The target is the PTS IIA-like nitrogen-regulatory protein PtsN from Betaproteobacteria.

Target sequence: MSELAKILFEKQIFLDVQASDVNSLFRLASSNFSSQSHLNEDLIFNCLQDREKLGSTGLGLGVAIPHGRVKGLKNPLISFYRLEKGIDYGSSDSEPVDISIFLLVPEVATQLHLELLSEIAQTLADKNKREVLRCGQLPNEILDALTI

Starting minibinder sequence: GPSLEELLEKVQETLAEMLPGPRRIVEPILGEMLEIYENYGAPEEDMKRILEPLIPRLEEIVEQERREAAQ

A model of the two together, with the target as the first chain:
Amino acid sequence: MSELAKILFEKQIFLDVQASDVNSLFRLASSNFSSQSHLNEDLIFNCLQDREKLGSTGLGLGVAIPHGRVKGLKNPLISFYRLEKGIDYGSSDSEPVDISIFLLVPEVATQLHLELLSEIAQTLADKNKREVLRCGQLPNEILDALTI
Amino acid sequence: GPSLEELLEKVQETLAEMLPGPRRIVEPILGEMLEIYENYGAPEEDMKRILEPLIPRLEEIVEQERREAAQ
């Protein structure tokens, strides 16, 4: 079972969501993470924003992986967002981002962090899986594509 | 078995064969993984354990791209 499959469930998949910019998307994701984890929303938002200031987490082809290490987090958290309309994310290819995969990890979970990034890379490198992420109509279709 | 340096070279060689789209996605993720490995200290063996299965998966993607291009 993949590491992603252990932490990703349907309730962490948000389809056809509206967000106007990166900060509003980060705020929405931080609010949802906060409700799931009892961690402070501003703590999560600031961790994501601090990582973004070091360089855009927009990868290209409309995809971003906002991520960060969160003090006090015990287990990794992940969420998937597909936006109804892509937003200007500052990606290297200048394409609007409509798919964001948020990854929060505990500060002391370096190995797990690497494993989760590798699994996400393998999924996103696969054209057929990217098509499911873009076109899937139900959260469980997205979940299946992301979990190996 | 191969050293970490040899595995990283193989990853880079494989990425160079990928179509530009998927390569643009994978390269930044690999870069982030390398920064995490270097800055937060993972054992070299742990990084090798992640890269070893990643390489054949990326090679499968390159092979699929080549088969589709031949059609």
């Amino acid at each position: 079972m993949s590491e992603l499959a252990k932490i990703l469930f349907e309730k962490q998949i948000f389809l056809d969501v509206q967000a106007s910019d990166v900060n509003s998307l980060f705020r929405l994701a931080s609010s949802n993470f906060s409700s799931q984890s009892h961690l402070n929303e501003d703590l999560i938002f600031n961790c994501l924003q601090d990582r973004e200031k070091l360089g855009s987490t927009g990868l290209g082809l409309g995809v971003a992986i906002p991520h960060g290490r969160v003090k006090g987090l015990k287990n990794p958290l992940i969420s998937f967002y597909r936006l109804e309309k892509g937003i200007d994310y500052g990606s290297s290819d200048s394409e609007p981002v409509d798919i964001s995969i948020f990854l929060l990890v505990p500060e002391v979970a370096t190995q797990l962090h690497l494993e989760l990034l590798s699994e996400i890379a393998q999924t996103l490198a696969d054209k057929n899986k990217r098509e499911v992420l873009r076109c899937g109509q139900l959260p469980n279709e997205i979940l299946d594509a992301l979990t190996i | 078995g191969p050293s970490l340096e040899e595995l990283l070279e193989k990853v880079q060689e494989t990425l160079a064969e990928m179509l530009p789209g998927p390569r643009r996605i994978v390269e930044p993720i690999l870069g982030e993984m390398l920064e995490i490995y270097e800055n937060y200290g993972a054992p070299e063996e742990d990084m090798k354990r992640i890269l070893e299965p990643l390489i054949p998966r990326l090679e499968e993607i390159v092979e699929q791209e080549r088969r589709e291009a031949a059609q």

All structures and changes in binding reported here are computed predictions, not measurements.

## Design 1: I29M

Each design is compared with the template, the best binder so far, which is initially the starting sequence. I29M replaces an isoleucine in binder helix 2 that rests against target L59, I65, L117 and A121. The predicted effect on binding is a large reduction. M29 keeps these partners and reaches target I120, while binder I25 gains target L59. The contacts do not explain the loss, although a flexible methionine may fit this hydrophobic patch less well than a compact, branched isoleucine.

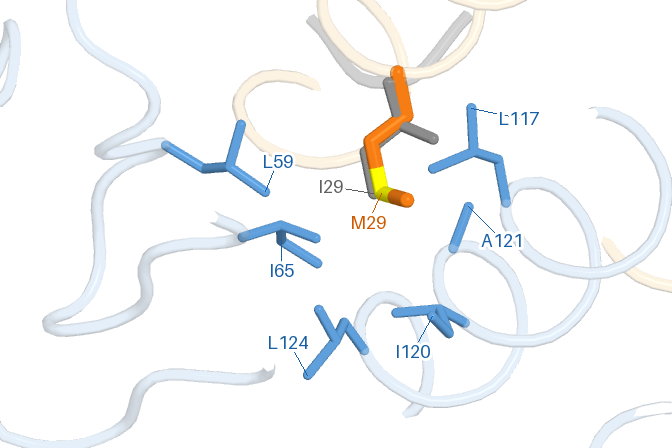
I29M is shown with the old side chain in gray, the new one in orange, and target residues including L59, I65, L117, I120 and A121 in blue. Only one of the repeated predictions is pictured each time, with dashes for its possible hydrogen bonds; the text follows the consensus of the predictions, so the two can differ.

## Design 2: E32K

E32K changes a helix 2 glutamate that forms a salt bridge with target R51 and both hydrogen-bonds to and lies against target H67. In the prediction, this binder underperforms the template. K32 loses those interactions and brings a positive charge close to R51, so repulsion probably compounds the loss of the ion pair.

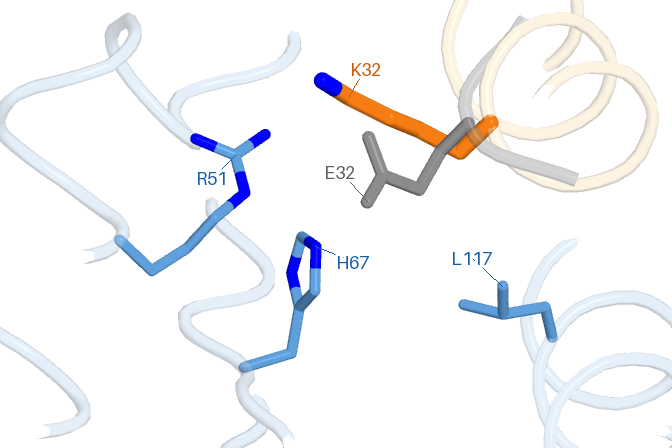
E32K is shown with target R51, H67 and L117.

## Design 3: V26I

V26I adds a methylene group to a helix 2 residue that contacts target A125. With it in place, the target is predicted to be engaged far worse than by the template. I26 still touches A125, so the contacts offer no explanation. One possibility is that the helix sits too close to the target here to accept a larger side chain.

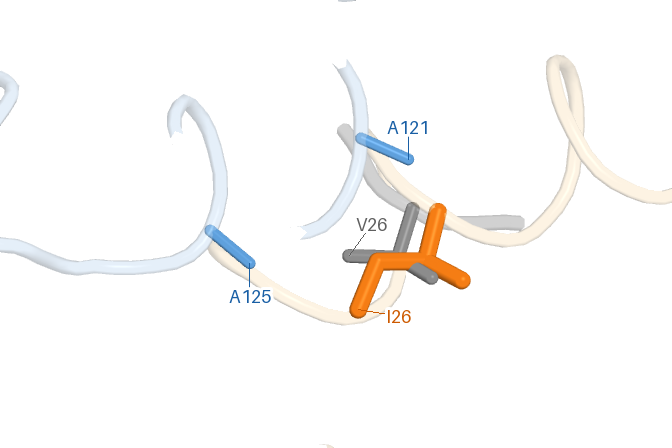
V26I is shown with target A121 and A125.

## Design 4: I29Y and E32F

I29Y replaces the isoleucine on the target's L59, I65, L117 and A121 patch, and E32F replaces the partner of target R51 and H67. The binder is expected to hold the target much less firmly than the template does. No reliable binding arrangement emerges, so new contacts cannot be assigned. Crowding at position 29 and loss of the acid at position 32 are both plausible causes, and this design cannot separate them.

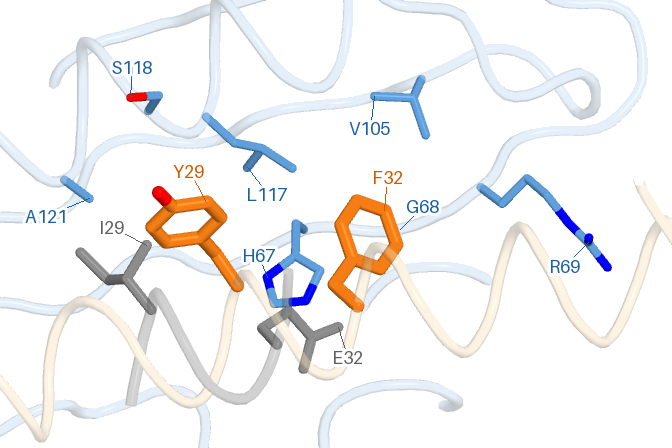
I29Y and E32F are shown with target residues including H67, R69, L117 and A121.

## Design 5: E32D

E32D shortens the acidic side chain that pairs with target R51 and H67. Judged against the template, the computed effect on binding is neutral. D32 preserves the salt bridge, the hydrogen bond and the packing, and binder I25 picks up target L59. Together with E32K, this suggests that charge matters more here than exact length. The template keeps E32.

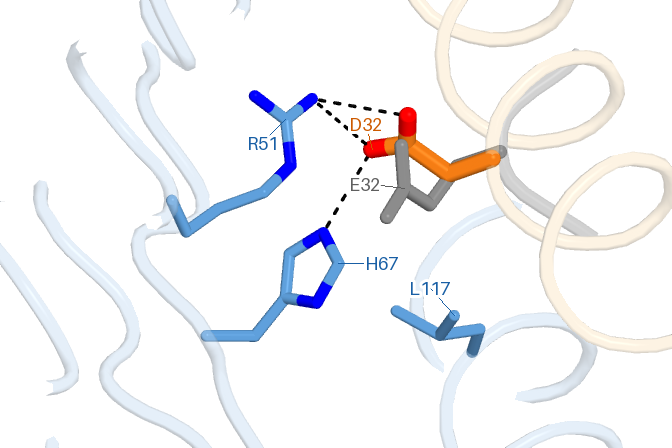
E32D is shown with target R51, H67 and L117.

## Design 6: Y40H

Y40H substitutes a smaller ring for the helix 2 tyrosine that lies against target R69. The modelled binder roughly matches the template. H40 maintains the R69 contact, apparently without needing the tyrosine's full size. Elsewhere, binder R24 forms a salt bridge with target D93, with no evident net benefit. The mutation is not retained.

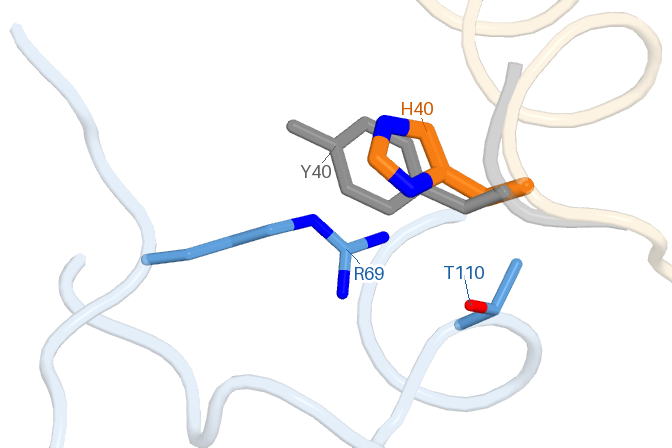
Y40H is shown with target R69 and T110.

## Design 7: Y40Q

Y40Q replaces the same tyrosine, next to target R69, with a flexible amide. The target is predicted to be engaged about as well as by the template. Q40 also rests on R69, which suggests that this contact does not require an aromatic ring. The template again keeps Y40.

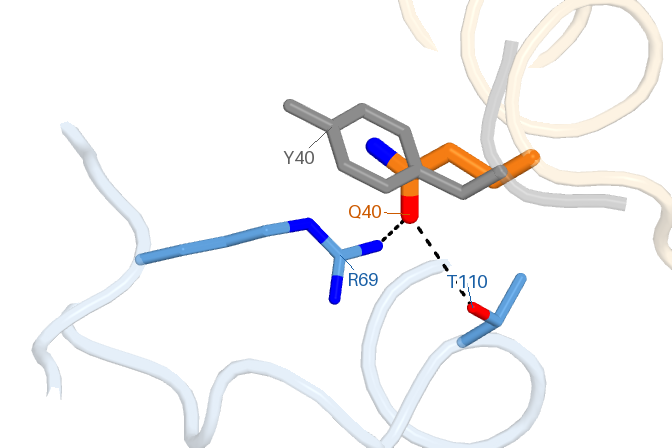
Y40Q is shown with target R69 and T110.

## Design 8: I36T

I36T alters a helix 2 isoleucine that packs against target H113 and L114. In the model, the binder holds the target less firmly than the template does. T36 keeps both partners, and binder E32 gains a contact with target L117. Threonine is smaller and more polar, however, and probably buries less hydrophobic surface against L114.

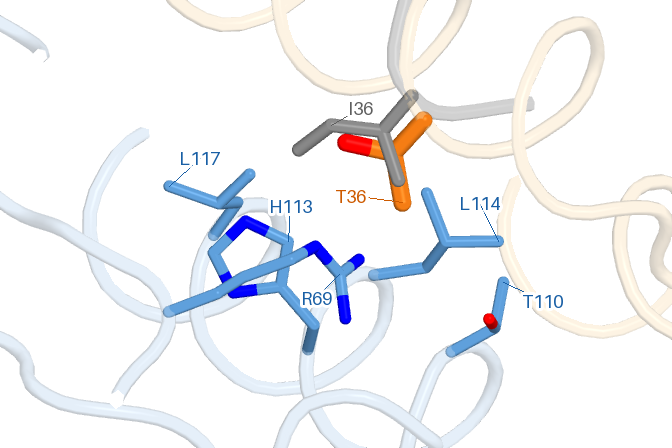
I36T is shown with target residues including H113, L114 and L117.

## Design 9: M47Y

M47Y changes a methionine in binder helix 3 that only grazes target L114. The predicted effect is a large reduction in binding relative to the template. Y47 makes no consistent contact with the target, and helix 2 contacts change. Binder V26, M33 and I36 lose target A125, L117 and H113, respectively, while binder P22 gains target L61 and binder I25 gains target L59 and V63. The tyrosine, perhaps through its polar hydroxyl, may disturb how the helices settle on the target.

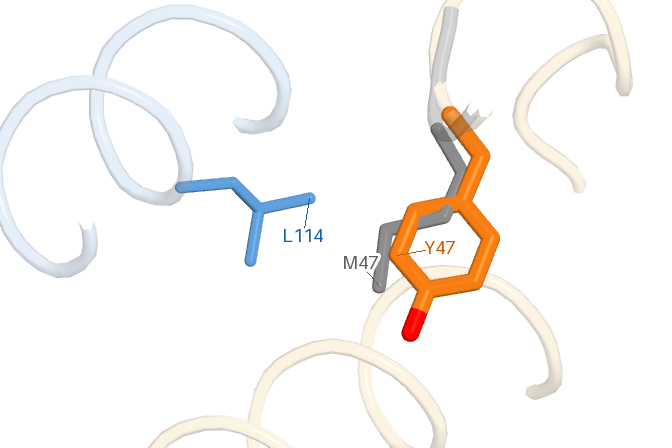
M47Y is shown with target L114.

## Design 10: M33L and R57N

M33L replaces a helix 2 methionine spanning target L114, L117 and S118. R57N replaces a helix 3 arginine that touches target Q122 and forms a salt bridge with target D126. With both in place, the binder is predicted to underperform the template.

L33 no longer reaches S118, and N57 hydrogen-bonds to Q122 but lacks the salt bridge. Binder P22 and I25 gain the same contacts as in design 9, and binder V26 again loses target A125. Shorter reach at either mutated position could be responsible.

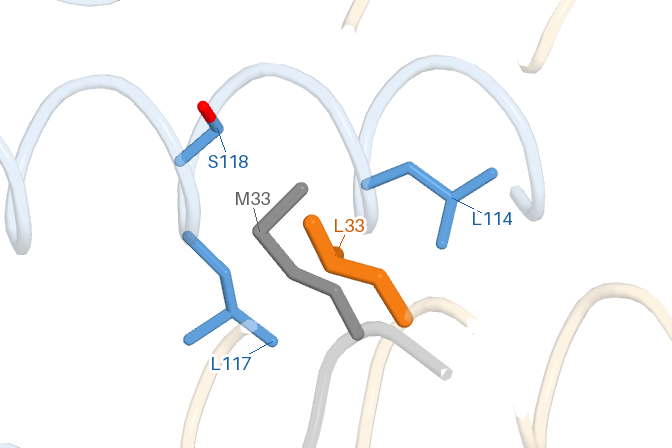
M33L is shown with target L114, L117 and S118.

## Design 11: P22R

P22R replaces a proline near the start of helix 2 that contacts target A125. The modelled engagement of the target is far worse than with the template. R22 keeps A125, hydrogen-bonds to its backbone and reaches target K127, but it also places a positive charge near target R130. Repulsion at this basic edge, possibly with the loss of proline's rigidity, likely outweighs the added contacts.

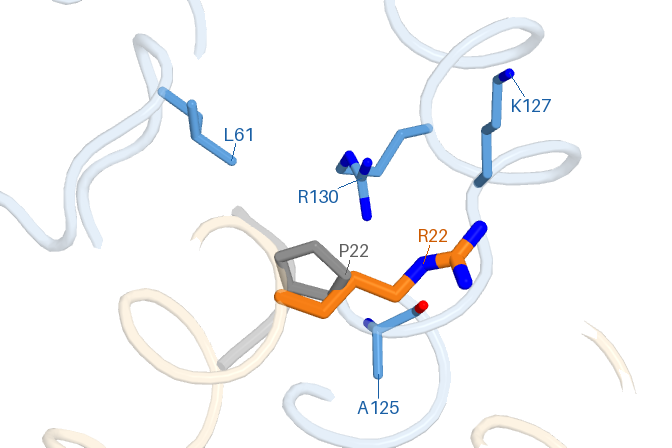
P22R is shown with target L61, A125, K127 and R130.

## Design 12: R24Q and M47F

R24Q replaces a helix 2 arginine that lies against target D93, and M47F replaces the helix 3 methionine at the margin of target L114. The binder is predicted to hold the target more firmly than the template does, and this design becomes the new template.

Q24 stays against D93 and hydrogen-bonds to it, F47 packs against L114, and binder D46 gains a backbone hydrogen bond with target Q111. Phenylalanine is tyrosine without the hydroxyl, so the contrast with design 9 is consistent with a preference for a nonpolar group at position 47. Neither mutation is tested alone, however, so the gain belongs to the pair.

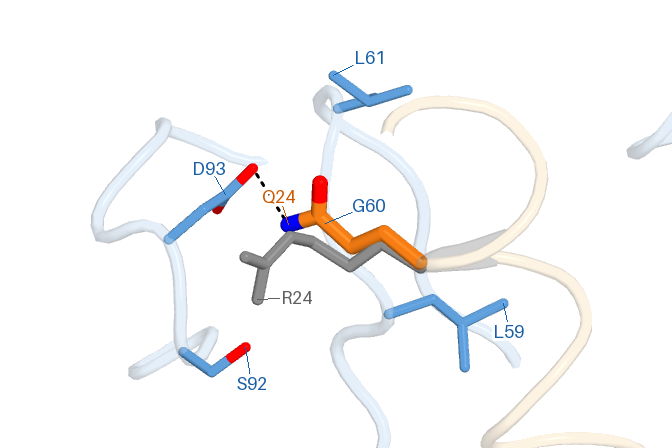
R24Q is shown with target L59, G60, L61, S92 and D93.

## Design 13: G21T and I29R

G21T adds a side chain to a helix 2 glycine that makes only marginal contact with target L61. I29R replaces the isoleucine facing target L59, I65, L117 and A121. The computed effect on binding is a large reduction from the template. The complex cannot be modelled with confidence, leaving the new contacts unknown. Burying a charge in a hydrophobic patch is a likely cause, although threonine may also strain a backbone suited to glycine.

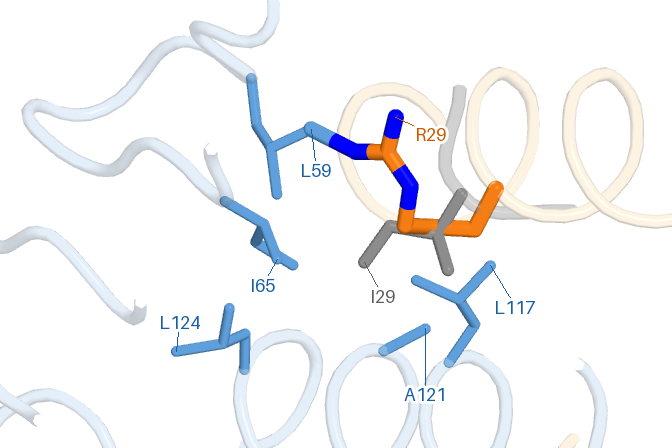
I29R is shown with target L59, I65, L117, A121 and L124.

## Design 14: P28K

P28K replaces a proline within helix 2 that rests on target L59. In the prediction, this binder outbinds the template, and the mutation is carried forward alongside R24Q and M47F.

K28 still packs against L59, and the contact changes occur at nearby positions. Binder Q24 leaves target D93 and hydrogen-bonds instead to target S92 and the backbone of L59. Binder I25 gains target L59 and loses target R130. Proline cannot donate a helical backbone hydrogen bond, so removing it may let this segment fit better against the target's loops.

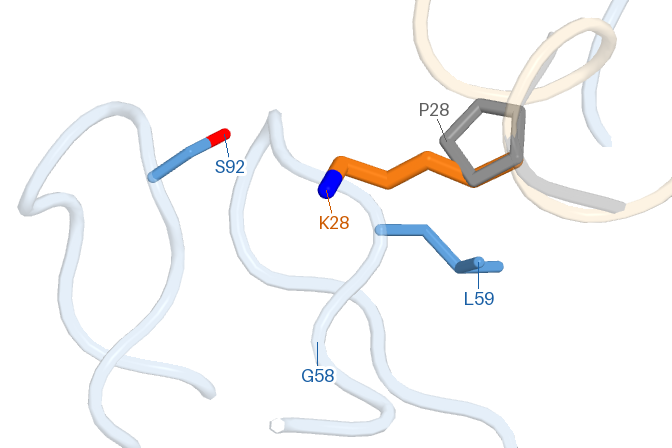
P28K is shown with target G58, L59 and S92.

## Design 15: Y40L and P53G

Y40L replaces the tyrosine beside target R69, and P53G replaces a helix 3 proline that has no persistent target contact. The target is expected to be engaged about as well as by the template, which stays unchanged. L40 retains R69, in line with the earlier tolerance at this position, and G53 likewise makes no lasting contact. Binder R57 loses its packing and salt bridge with target D126, suggesting that this pairing is dispensable or that its loss is offset here.

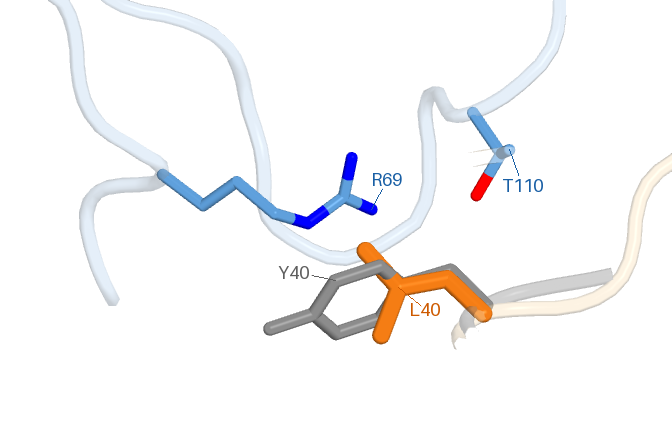
Y40L is shown with target R69 and T110.

## Design 16: I25K and A42M

I25K replaces a helix 2 isoleucine set against target L59, L61 and L124. A42M enlarges a binder loop residue that lightly touches target T110, Q111 and L114. The binder is predicted to hold the target less firmly than the template does.

K25 keeps L59 and L124 and trades L61 for target V63, but brings a positive charge near target R130. M42 packs against the residues that the alanine only brushed. Binder M18, P22 and I50 gain target A125, R130 and Q111, respectively, while binder Q24 loses its hydrogen bond to target S92 and binder D46 loses its interactions with Q111. Repulsion from R130 would echo design 11, but disruption around Q111 by M42 could also contribute.

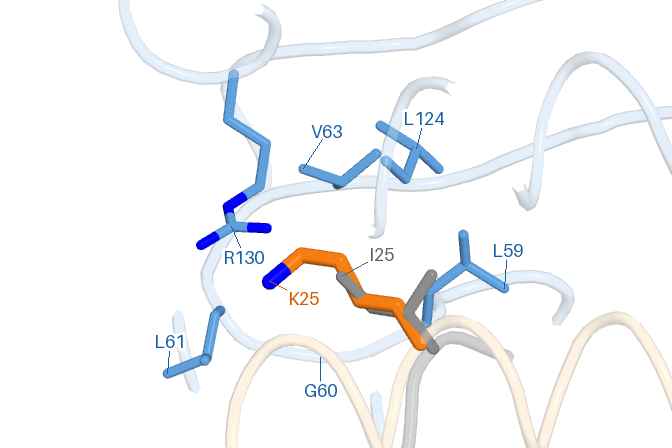
I25K is shown with target residues including L59, L61, V63, L124 and R130.

## Final design and target preferences

Design 14, carrying R24Q, P28K and M47F, is the best overall. Its interface is modelled with confidence, and it is predicted to bind far better than the starting design.

Final sequence: GPSLEELLEKVQETLAEMLPGPRQIVEKILGEMLEIYENYGAPEEDFKRILEPLIPRLEEIVEQERREAAQ

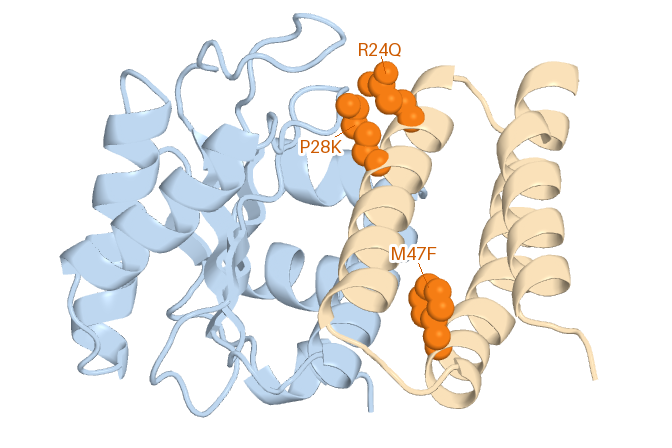
The final complex is shown with the target in pale blue, the binder in pale orange, and the side chains changed by R24Q, P28K and M47F as orange spheres.

The predictions favor a closely fitted hydrophobic face on binder helix 2. It comprises I25 against target L59, L61 and L124, V26 against target A125, I29 against target L59, L117, I120 and A121, M33 against target L114, L117 and S118, and I36 against target H113 and L114. Even conservative changes at positions 26 and 29 are strongly disfavored, whereas the evidence for I25 and M33 comes only from paired mutations.

Around this face, the predictions favor an acid of either length at binder position 32 for target R51 and H67, and lysine over proline at position 28. They also favor Q24 and F47 as a pair, with the glutamine hydrogen-bonding to the target's loops and the phenylalanine covering target L114. Position 40 accepts aromatic, polar and aliphatic side chains against target R69. Binder helix 3 adds packing through I50, L54 and I61 and salt bridges from R57 and E68 to target D126 and K127, none of which is tested by a single mutation.

The predictions argue against positive charge near target R51 or R130, larger or more polar side chains in the hydrophobic face, and tyrosine at binder position 47. Added contacts alone are a poor guide, since several designs gain them and are still predicted to bind less well.